The target was a PilZ domain-containing protein from Nitrobacteraceae.

Target sequence: MSEHRIAPRKRVFKAGTIEFGGGGIDCTVRNLSDTGAALSVESPAGIPSEFNLVVVSDQISRMCRVVWRKENRIGITFD

Starting nanobody, numbered sequentially along the chain like the target: QVQLQESGGGLVQPGGSLRLSCAASGTSVSIHLMGWYRQAPGKERELVASIFRSGSTDYAESVEGRFTISRDNVKNTLYLQMNSLKPEDTAMYYCRDDRLNSWGQGTQVTVSS

Predicted starting complex, target first:
């Protein structure tokens, strides 16, 4: 869990979608900042290292890159 | 023609419990991320609990340990068990399939002080 440093993050709980060329996977969004987020997912399997994160409630559609995976959570950075 | 019908709200004293139900038709409660949202007067709607297709659950910090989301795939119904209710939980509660763009009428929960 290399993302335990004191980078500024907001605690949130929002529904999101992990979009990539072959599909979309549901997630929930936690610990959102200008530079990254933690996402809860059903399984990290089948999620590519790069994807578009969509959070409709916040009008977010941003490319991002996975920086860690653990159980049902993934950490991402925005491009 | 997806329909989600919330029920089970009511008036309850602080510390009390309620169980909300959400009967689904035109979709299944087990094929997408499902969630319960709430909206108090003058506030934005907020997600409070979610359940993934696999059955894994996730909660907002404000309700974790007090609320439990669950489902019955045979009855095609989503539930929210709400325990240790507080006045801050007073709101209209909605169930939602996040892949859909519609909201039901909701069910009112009122926790009187």
């Amino acid at each position: 869990m290399s993302e335990h440093r004191i980078a500024p993050r907001k605690r949130v709980f929002k529904a999101g979608t992990i979009e990539f060329g072959g599909g979309g996977i549901d997630c929930t969004v936690r610990n959102l900042s200008d530079t990254g987020a933690a996402l809860s997912v059903e399984s990290p399997a089948g999620i590519p290292s790069e994807f578009n994160l969509v959070v409709v409630s916040d009008q977010i559609s941003r490319m991002c890159r996975v920086v860690w995976r653990k159980e049902n959570r993934i950490g991402i950075t925005f491009d | 023609q997806v329909q989600l019908q919330e029920s089970g709200g009511g008036l309850v004293q602080p510390g009390g419990s309620l169980r909300l139900s959400c009967a689904a038709s035109g979709t299944s409660v087990s094929i997408h991320l499902m969630g319960w949202y709430r909206q108090a007067p003058g506030k934005e709607r907020e997600l409070v609990a979610s359940i993934f297709r696999s059955g894994s659950t996730d909660y907002a910090e404000s309700v974790e340990g007090r609320f439990t989301i669950s489902r019955d795939n045979v009855k095609n119904t989503l539930y929210l068990q709400m325990n240790s209710l507080k006045p801050e939980d007073t709101a209209m509660y909605y169930c939602r399939d996040d892949r859909l763009n519609s909201w039901g009428q909701g069910t009112q929960v009122t926790v009187s002080s």

All structures and binding effects described here were computed, and none was measured.

The first variant carried D98F in the nanobody's CDR3, and the model predicted a stronger interface. The original aspartate had only grazed target A15, whereas the phenylalanine packed against both A15 and D26 on the target's strands. Replacing a negative charge near an acidic residue with a broad nonpolar ring probably suited this surface. Nearby, binder L33 gained contact with target C27, and binder R99 formed a hydrogen bond to the backbone of target G24. Binder F52 lost its contact with C27, and binder D58 its hydrogen bond to target T28. The variant became the current lead.

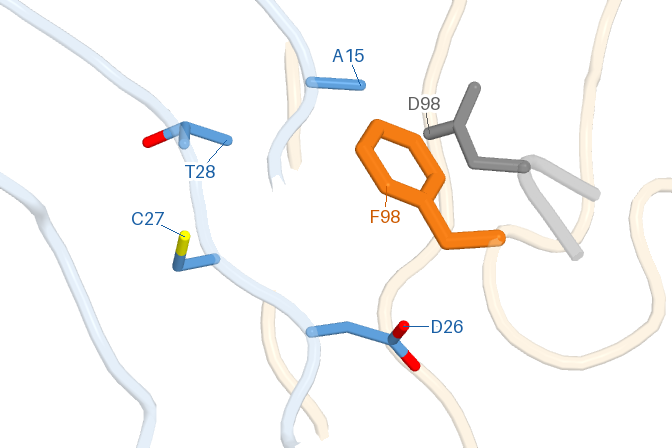
D98F beside target A15, D26, C27 and T28, with the old side chain in gray, the new one in orange and target residues in blue. These views use one predicted model apiece and draw its polar contacts as dashes; the description keeps to bonds found in a majority of the models.

The next variant combined L33W in CDR1, R53N in CDR2 and R99Y in CDR3. Our calculations indicated that it strongly disfavored complex formation, and no reliable binding geometry emerged. In the current lead, L33 packed against target D26 and C27, R53 lay against target E42, and R99 formed a salt bridge with D26. The mutations added bulk at position 33 and removed positive charges beside acidic target residues. Either could have mattered, and the variant was set aside.

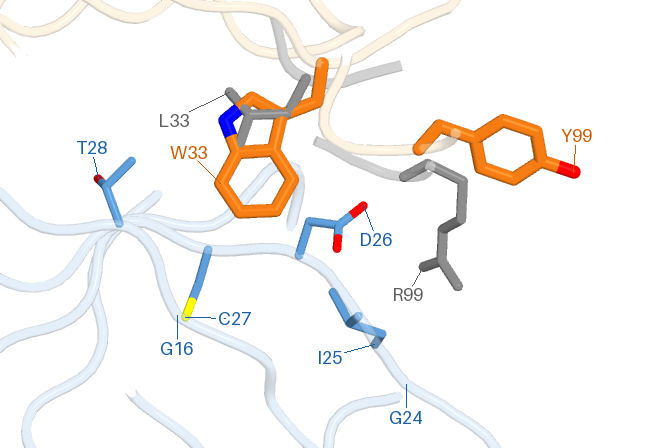
L33W and R99Y laid onto the earlier design's pose, near target G24, I25, D26, C27 and T28.

For this binder, D58E in CDR2 was predicted to be roughly neutral. The aspartate had packed against target F13 and formed salt bridges with target R30 and R73. Glutamate, with the same charge and one more methylene group, kept these interactions and added hydrogen bonds to target T28 and S40, while binder F98 gained contact with T28. Either acid apparently suited this basic patch. The added contacts brought no clear advantage, and the current lead was retained.

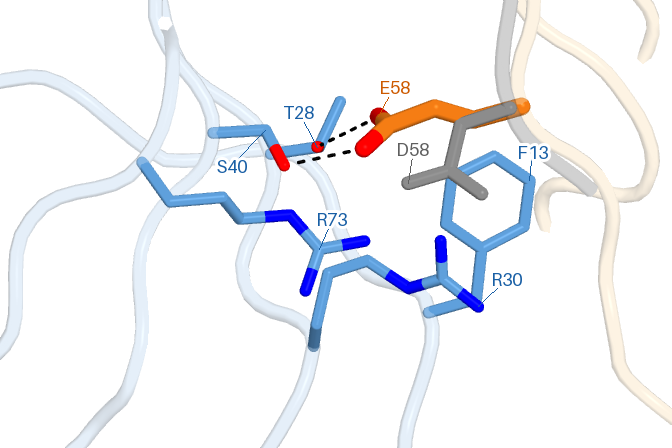
D58E among target F13, T28, R30, S40 and R73.

When L33D, F52Y and R53G were evaluated together, the computed verdict was strongly detrimental. The nanobody also moved to a different pose. Originally, L33 had rested on target D26 and C27, F52 on target S40, V41 and E42, and R53 on E42. Now D33 contacted target P48 and S49, Y52 packed against target R69 and hydrogen-bonded to the backbone of G46, and G53 scarcely reached S49. An acid placed beside D26 may have destabilized the original arrangement, as might the loss of the arginine beside E42. None of the mutations was kept.

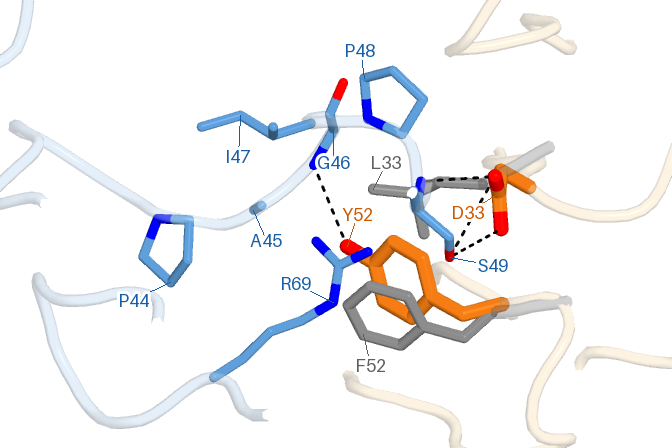
F52Y and L33D near target G46, P48, S49 and R69, with the old binder laid onto the new pose.

For the combination of S50E, D58K and F98G, the binding prediction was a large loss, with no dependable pose. Binder S50, in CDR2, had only brushed target F13 and T28, but the other positions were more engaged. D58K put a positive charge where an acid had paired with target R30 and R73, and F98G removed the ring that covered target A15 and D26. Both were plausible causes, although their effects could not be separated from that of S50E. The current lead stood.

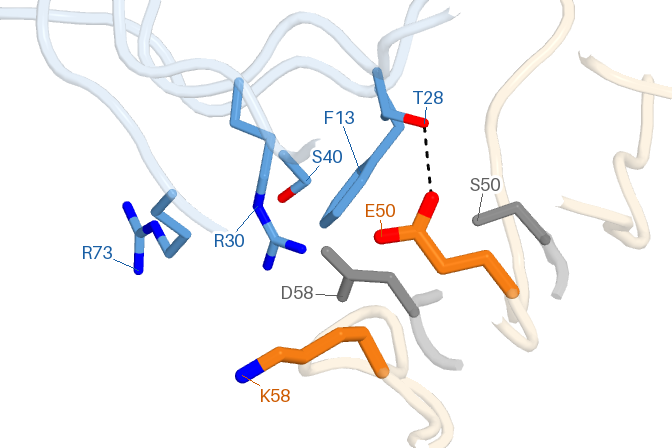
D58K and S50E with target F13, T28, R30, S40 and R73.

Another variant paired L33V with Y59L in CDR2, and the model predicted a much weaker interface. The shorter valine still touched target D26 but no longer reached C27. Position 59 kept its backbone hydrogen bond to target R30, an interaction that needs no particular side chain, and binder D58 regained its bond to target T28. Poorer filling at position 33 may have contributed, but such small contact changes did not fully explain the result. The pair was discarded.

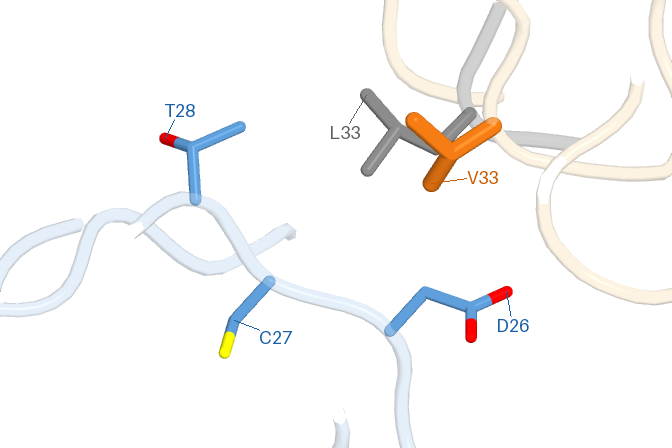
L33V beside target D26, C27 and T28.

S56R in CDR2 was then combined with R96F in CDR3. Our calculations indicated that the pair favored complex formation. Serine 56 had hydrogen-bonded only to target N72, in a loop. The longer arginine kept that bond, packed against N72, and reached target S40 and the backbone of V41 with further hydrogen bonds. Binder F98 also gained contact with target T28. At position 96, arginine had barely reached target A15, and phenylalanine made no persistent contact. The contacts thus pointed toward S56R, without isolating its effect. Both mutations entered the current lead.

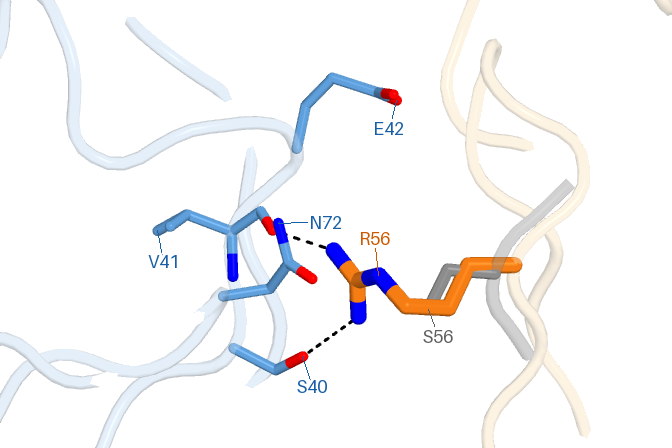
S56R with target S40, V41, E42 and N72.

In this new background, D58E together with the reversion F96R and with R99Y was predicted to help binding. Here D58 had contacted target F13 and S40 without a salt bridge. Glutamate kept those contacts, paired with target R30 and hydrogen-bonded to T28. The restored R96 again just touched target A15. Position 99 exchanged its salt bridge with target D26 and its bond to G24 for a hydrogen bond from its own backbone to D26, and F98 lost contact with T28. Since D58E alone had been neutral earlier, the gain may have depended on the new background or on the accompanying mutations. The variant became the current lead, differing from the start by S56R, D58E, F98 in place of aspartate, and R99Y.

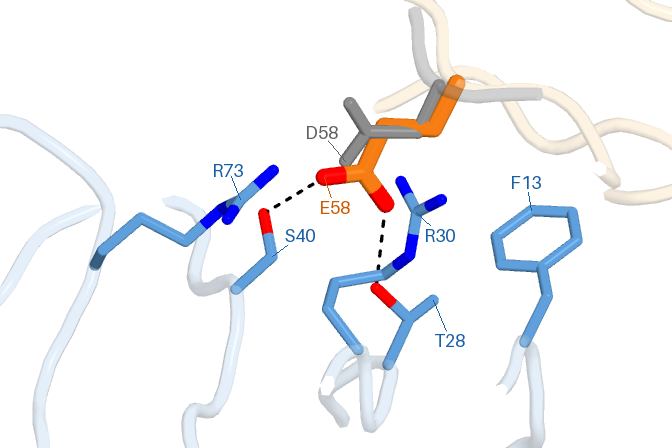
D58E in the R56 background, with target F13, T28, R30, S40 and R73.

When S50A was evaluated, the computed effect was inconsequential. Serine and alanine both made only glancing contact with target F13 and T28, suggesting that the hydroxyl group contributed little. The current lead kept its serine.

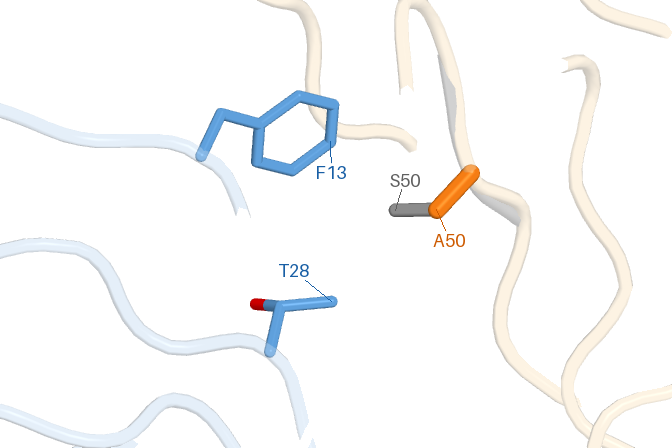
S50A near target F13 and T28.

For L33R, the binding prediction was a large loss. Leucine had packed against target D26 and C27, while arginine instead hydrogen-bonded to target T28 and the backbone of C27, forming no salt bridge with D26. Elsewhere, binder F52 lost contact with target S40, and binder Y59 and Y99 lost their backbone hydrogen bonds to R30 and D26, respectively. The long, charged side chain seemed to disturb the surrounding fit by more than its new bonds could repay. Leucine was retained.

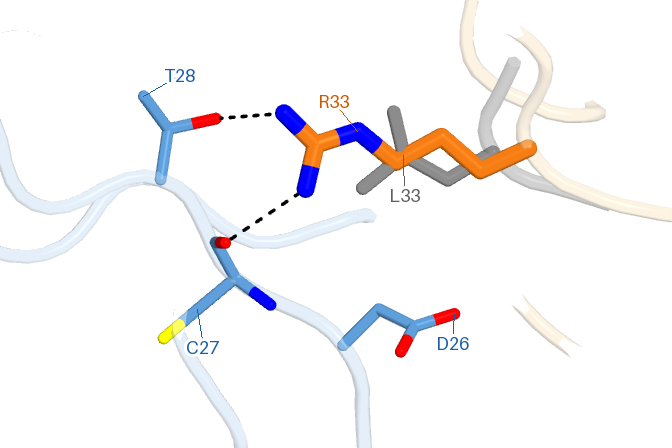
L33R beside target D26, C27 and T28.

With R56S and E58N introduced together, the model predicted a greatly weakened interface and gave no trustworthy pose. Serine was presumably too short to reproduce the arginine's reach across target S40, V41 and N72. Asparagine could still form hydrogen bonds, but it lacked the charge that had paired E58 with target R30. These neighboring CDR2 residues both contacted S40, so the changes probably undermined the same part of the interface. Neither was carried forward.

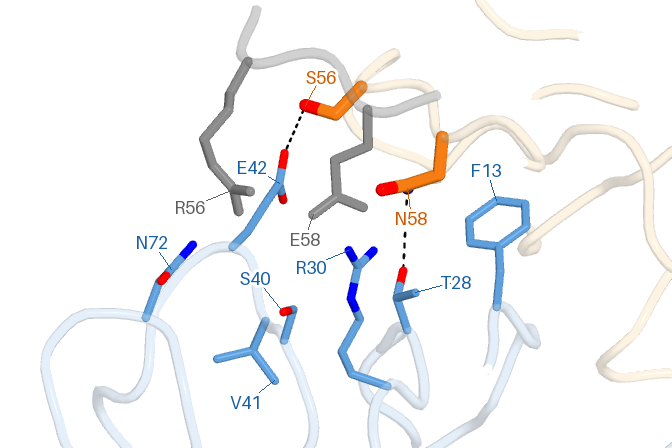
E58N and R56S with target F13, T28, R30, S40, V41 and N72.

R56L was next paired with Y59R, and our calculations indicated that the combination was about neutral toward complex formation. Leucine gave up all the hydrogen bonds of R56 but still packed against target N72. Arginine 59 lost the backbone bond to target R30 and only skimmed F13 and R30. Packing against N72 may therefore have mattered more than the polar contacts at position 56, although compensation by Y59R could not be excluded. The current lead was unchanged.

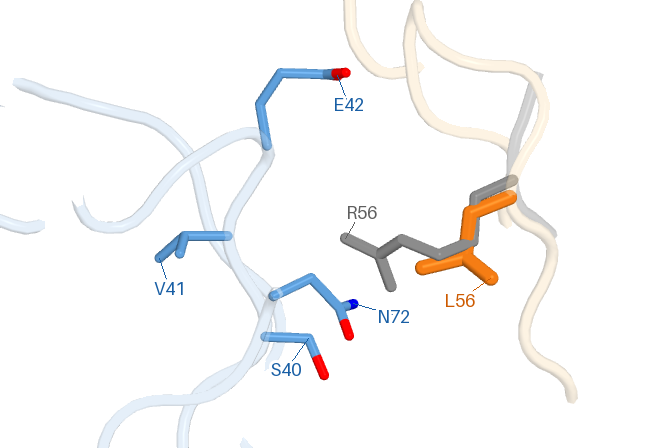
R56L near target S40, V41, E42 and N72.

For this binder, L33W alone was predicted to hinder binding severely. Tryptophan touched more of the target than leucine had, adding A15 and T28 to D26 and C27. However, binder F98 lost its packing on D26, F52 lost contact with target S40, and R56 lost its hydrogen bond to target N72. The large ring probably crowded the interface and displaced its neighbors, so that more contact at one position meant a poorer fit overall. The mutation was not adopted.

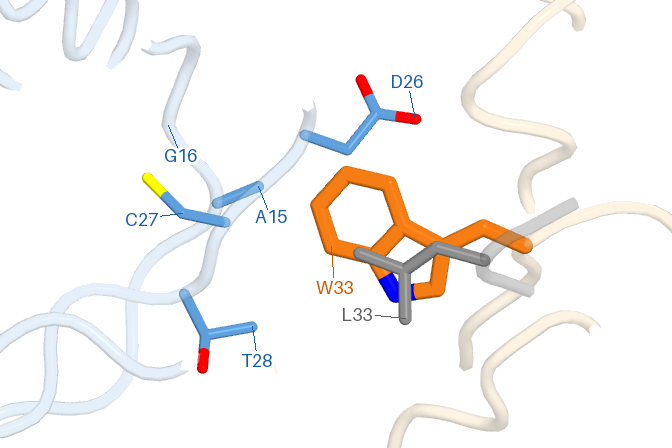
L33W against target A15, D26, C27 and T28.

On evaluation of S50T, the computed verdict was little change. Threonine's extra methyl group turned the light contact with target F13 and T28 into closer packing, while binder Y59 lost its backbone bond to target R30. Together with S50A, this suggested that position 50 accepted various small side chains without favoring any. The current lead was kept.

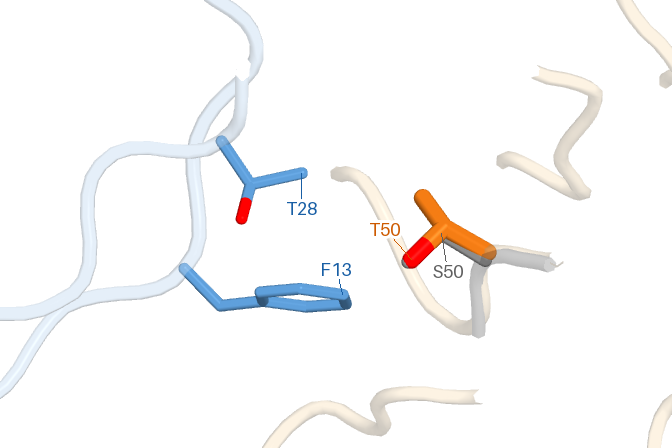
S50T near target F13 and T28.

For the double reversion R56S and E58D, the binding prediction was a loss. Serine kept only the hydrogen bond to target N72. Aspartate lacked the glutamate's bonds to target T28 and S40, but it packed on F13 and formed salt bridges with R30 and R73. The variant was not kept, yet it was informative because it differed from the R56S and E58N variant only at position 58. Aspartate preserved a defined pose and incurred a smaller penalty than the similarly sized asparagine, which argued that negative charge mattered there.

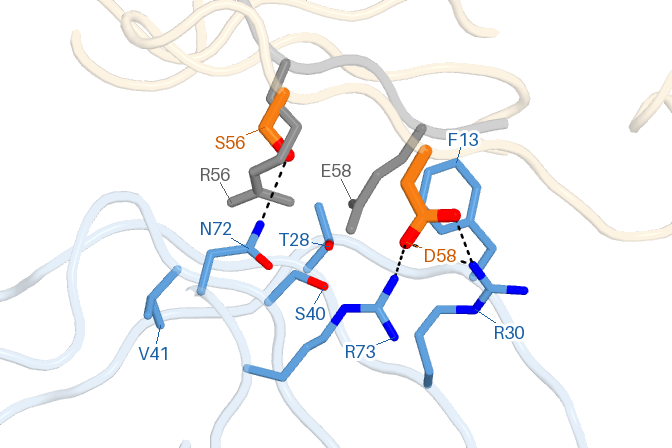
E58D and R56S with target F13, T28, R30, S40, N72 and R73.

With R56A alone, the model predicted a weaker interface. Alanine made no lasting contact in place of the arginine's interactions with target S40, V41 and N72, and binder L33 lost contact with target C27. This single mutation showed that the side chain at position 56 contributed to predicted binding. Considered alongside the leucine variant, it suggested a need for enough length to pack against N72. Arginine stayed in the current lead.

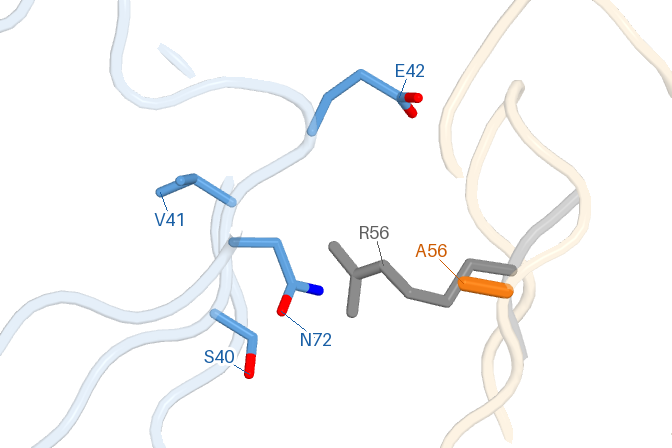
R56A near target S40, V41, E42 and N72.

R56S was also combined with F98L. Our calculations indicated that this pair strongly disfavored complex formation, and no convincing pose was found. Serine shortened the side chain that had spanned target S40, V41 and N72, while leucine replaced the flat ring lying on target A15 and D26. The penalty exceeded that of R56A, hinting that leucine was a poor substitute for phenylalanine, but neither mutation had been tested alone. The current lead was retained.

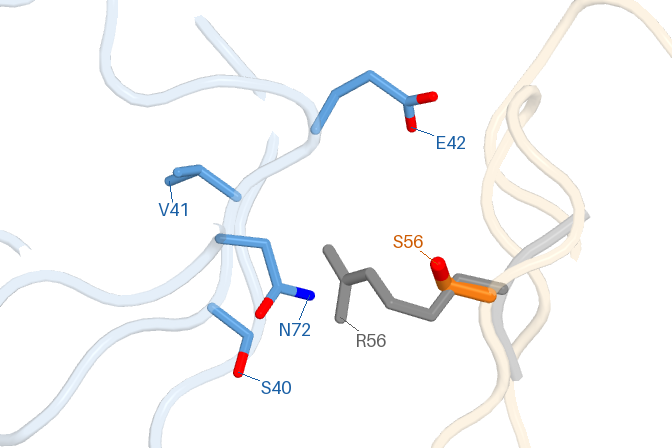
R56S near target S40, V41, E42 and N72.

The best design overall therefore carried S56R, D58E, D98F and R99Y. It was predicted to bind far better than the starting nanobody, and its interface was modelled with confidence.

Final sequence: QVQLQESGGGLVQPGGSLRLSCAASGTSVSIHLMGWYRQAPGKERELVASIFRSGRTEYAESVEGRFTISRDNVKNTLYLQMNSLKPEDTAMYYCRDFYLNSWGQGTQVTVSS

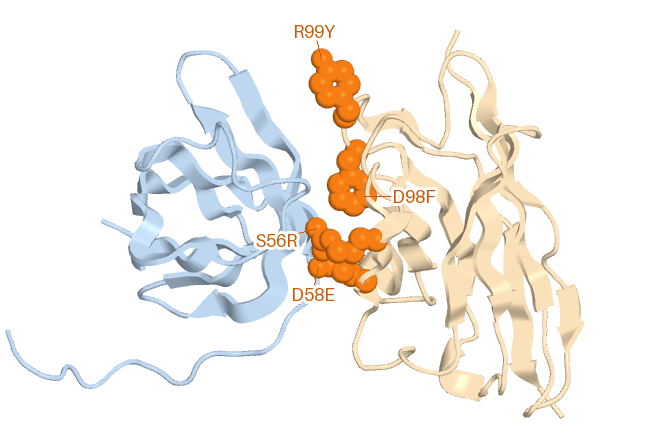
The whole final complex, with the target in pale blue, the binder in pale orange and the side chains that differ from the start as orange spheres.

Taken together, the predictions favored nonpolar side chains of the right size on the target strands bearing A15, D26 and C27. These were phenylalanine at binder position 98 and leucine at position 33, where every variant with a replacement fared much worse. In CDR2, they favored an acid at position 58, facing target R30, and a side chain at position 56 long enough to pack against target N72. Arginine served there, as did leucine in the company of Y59R. Position 50 tolerated serine, alanine or threonine, and tyrosine 99 was favored as part of a combination.

The remaining contacts came from binder F52, R53 and S54 around target E42, the backbone of Y59 at target R30, and framework residues L47, A60 and E61 along target R11, F13 and K14, although their individual contributions were not isolated. The predictions argued against bulky or charged replacements at position 33, removing or reversing the charge at 58, shortening 56 to alanine or serine, and giving up the aromatic ring at 98.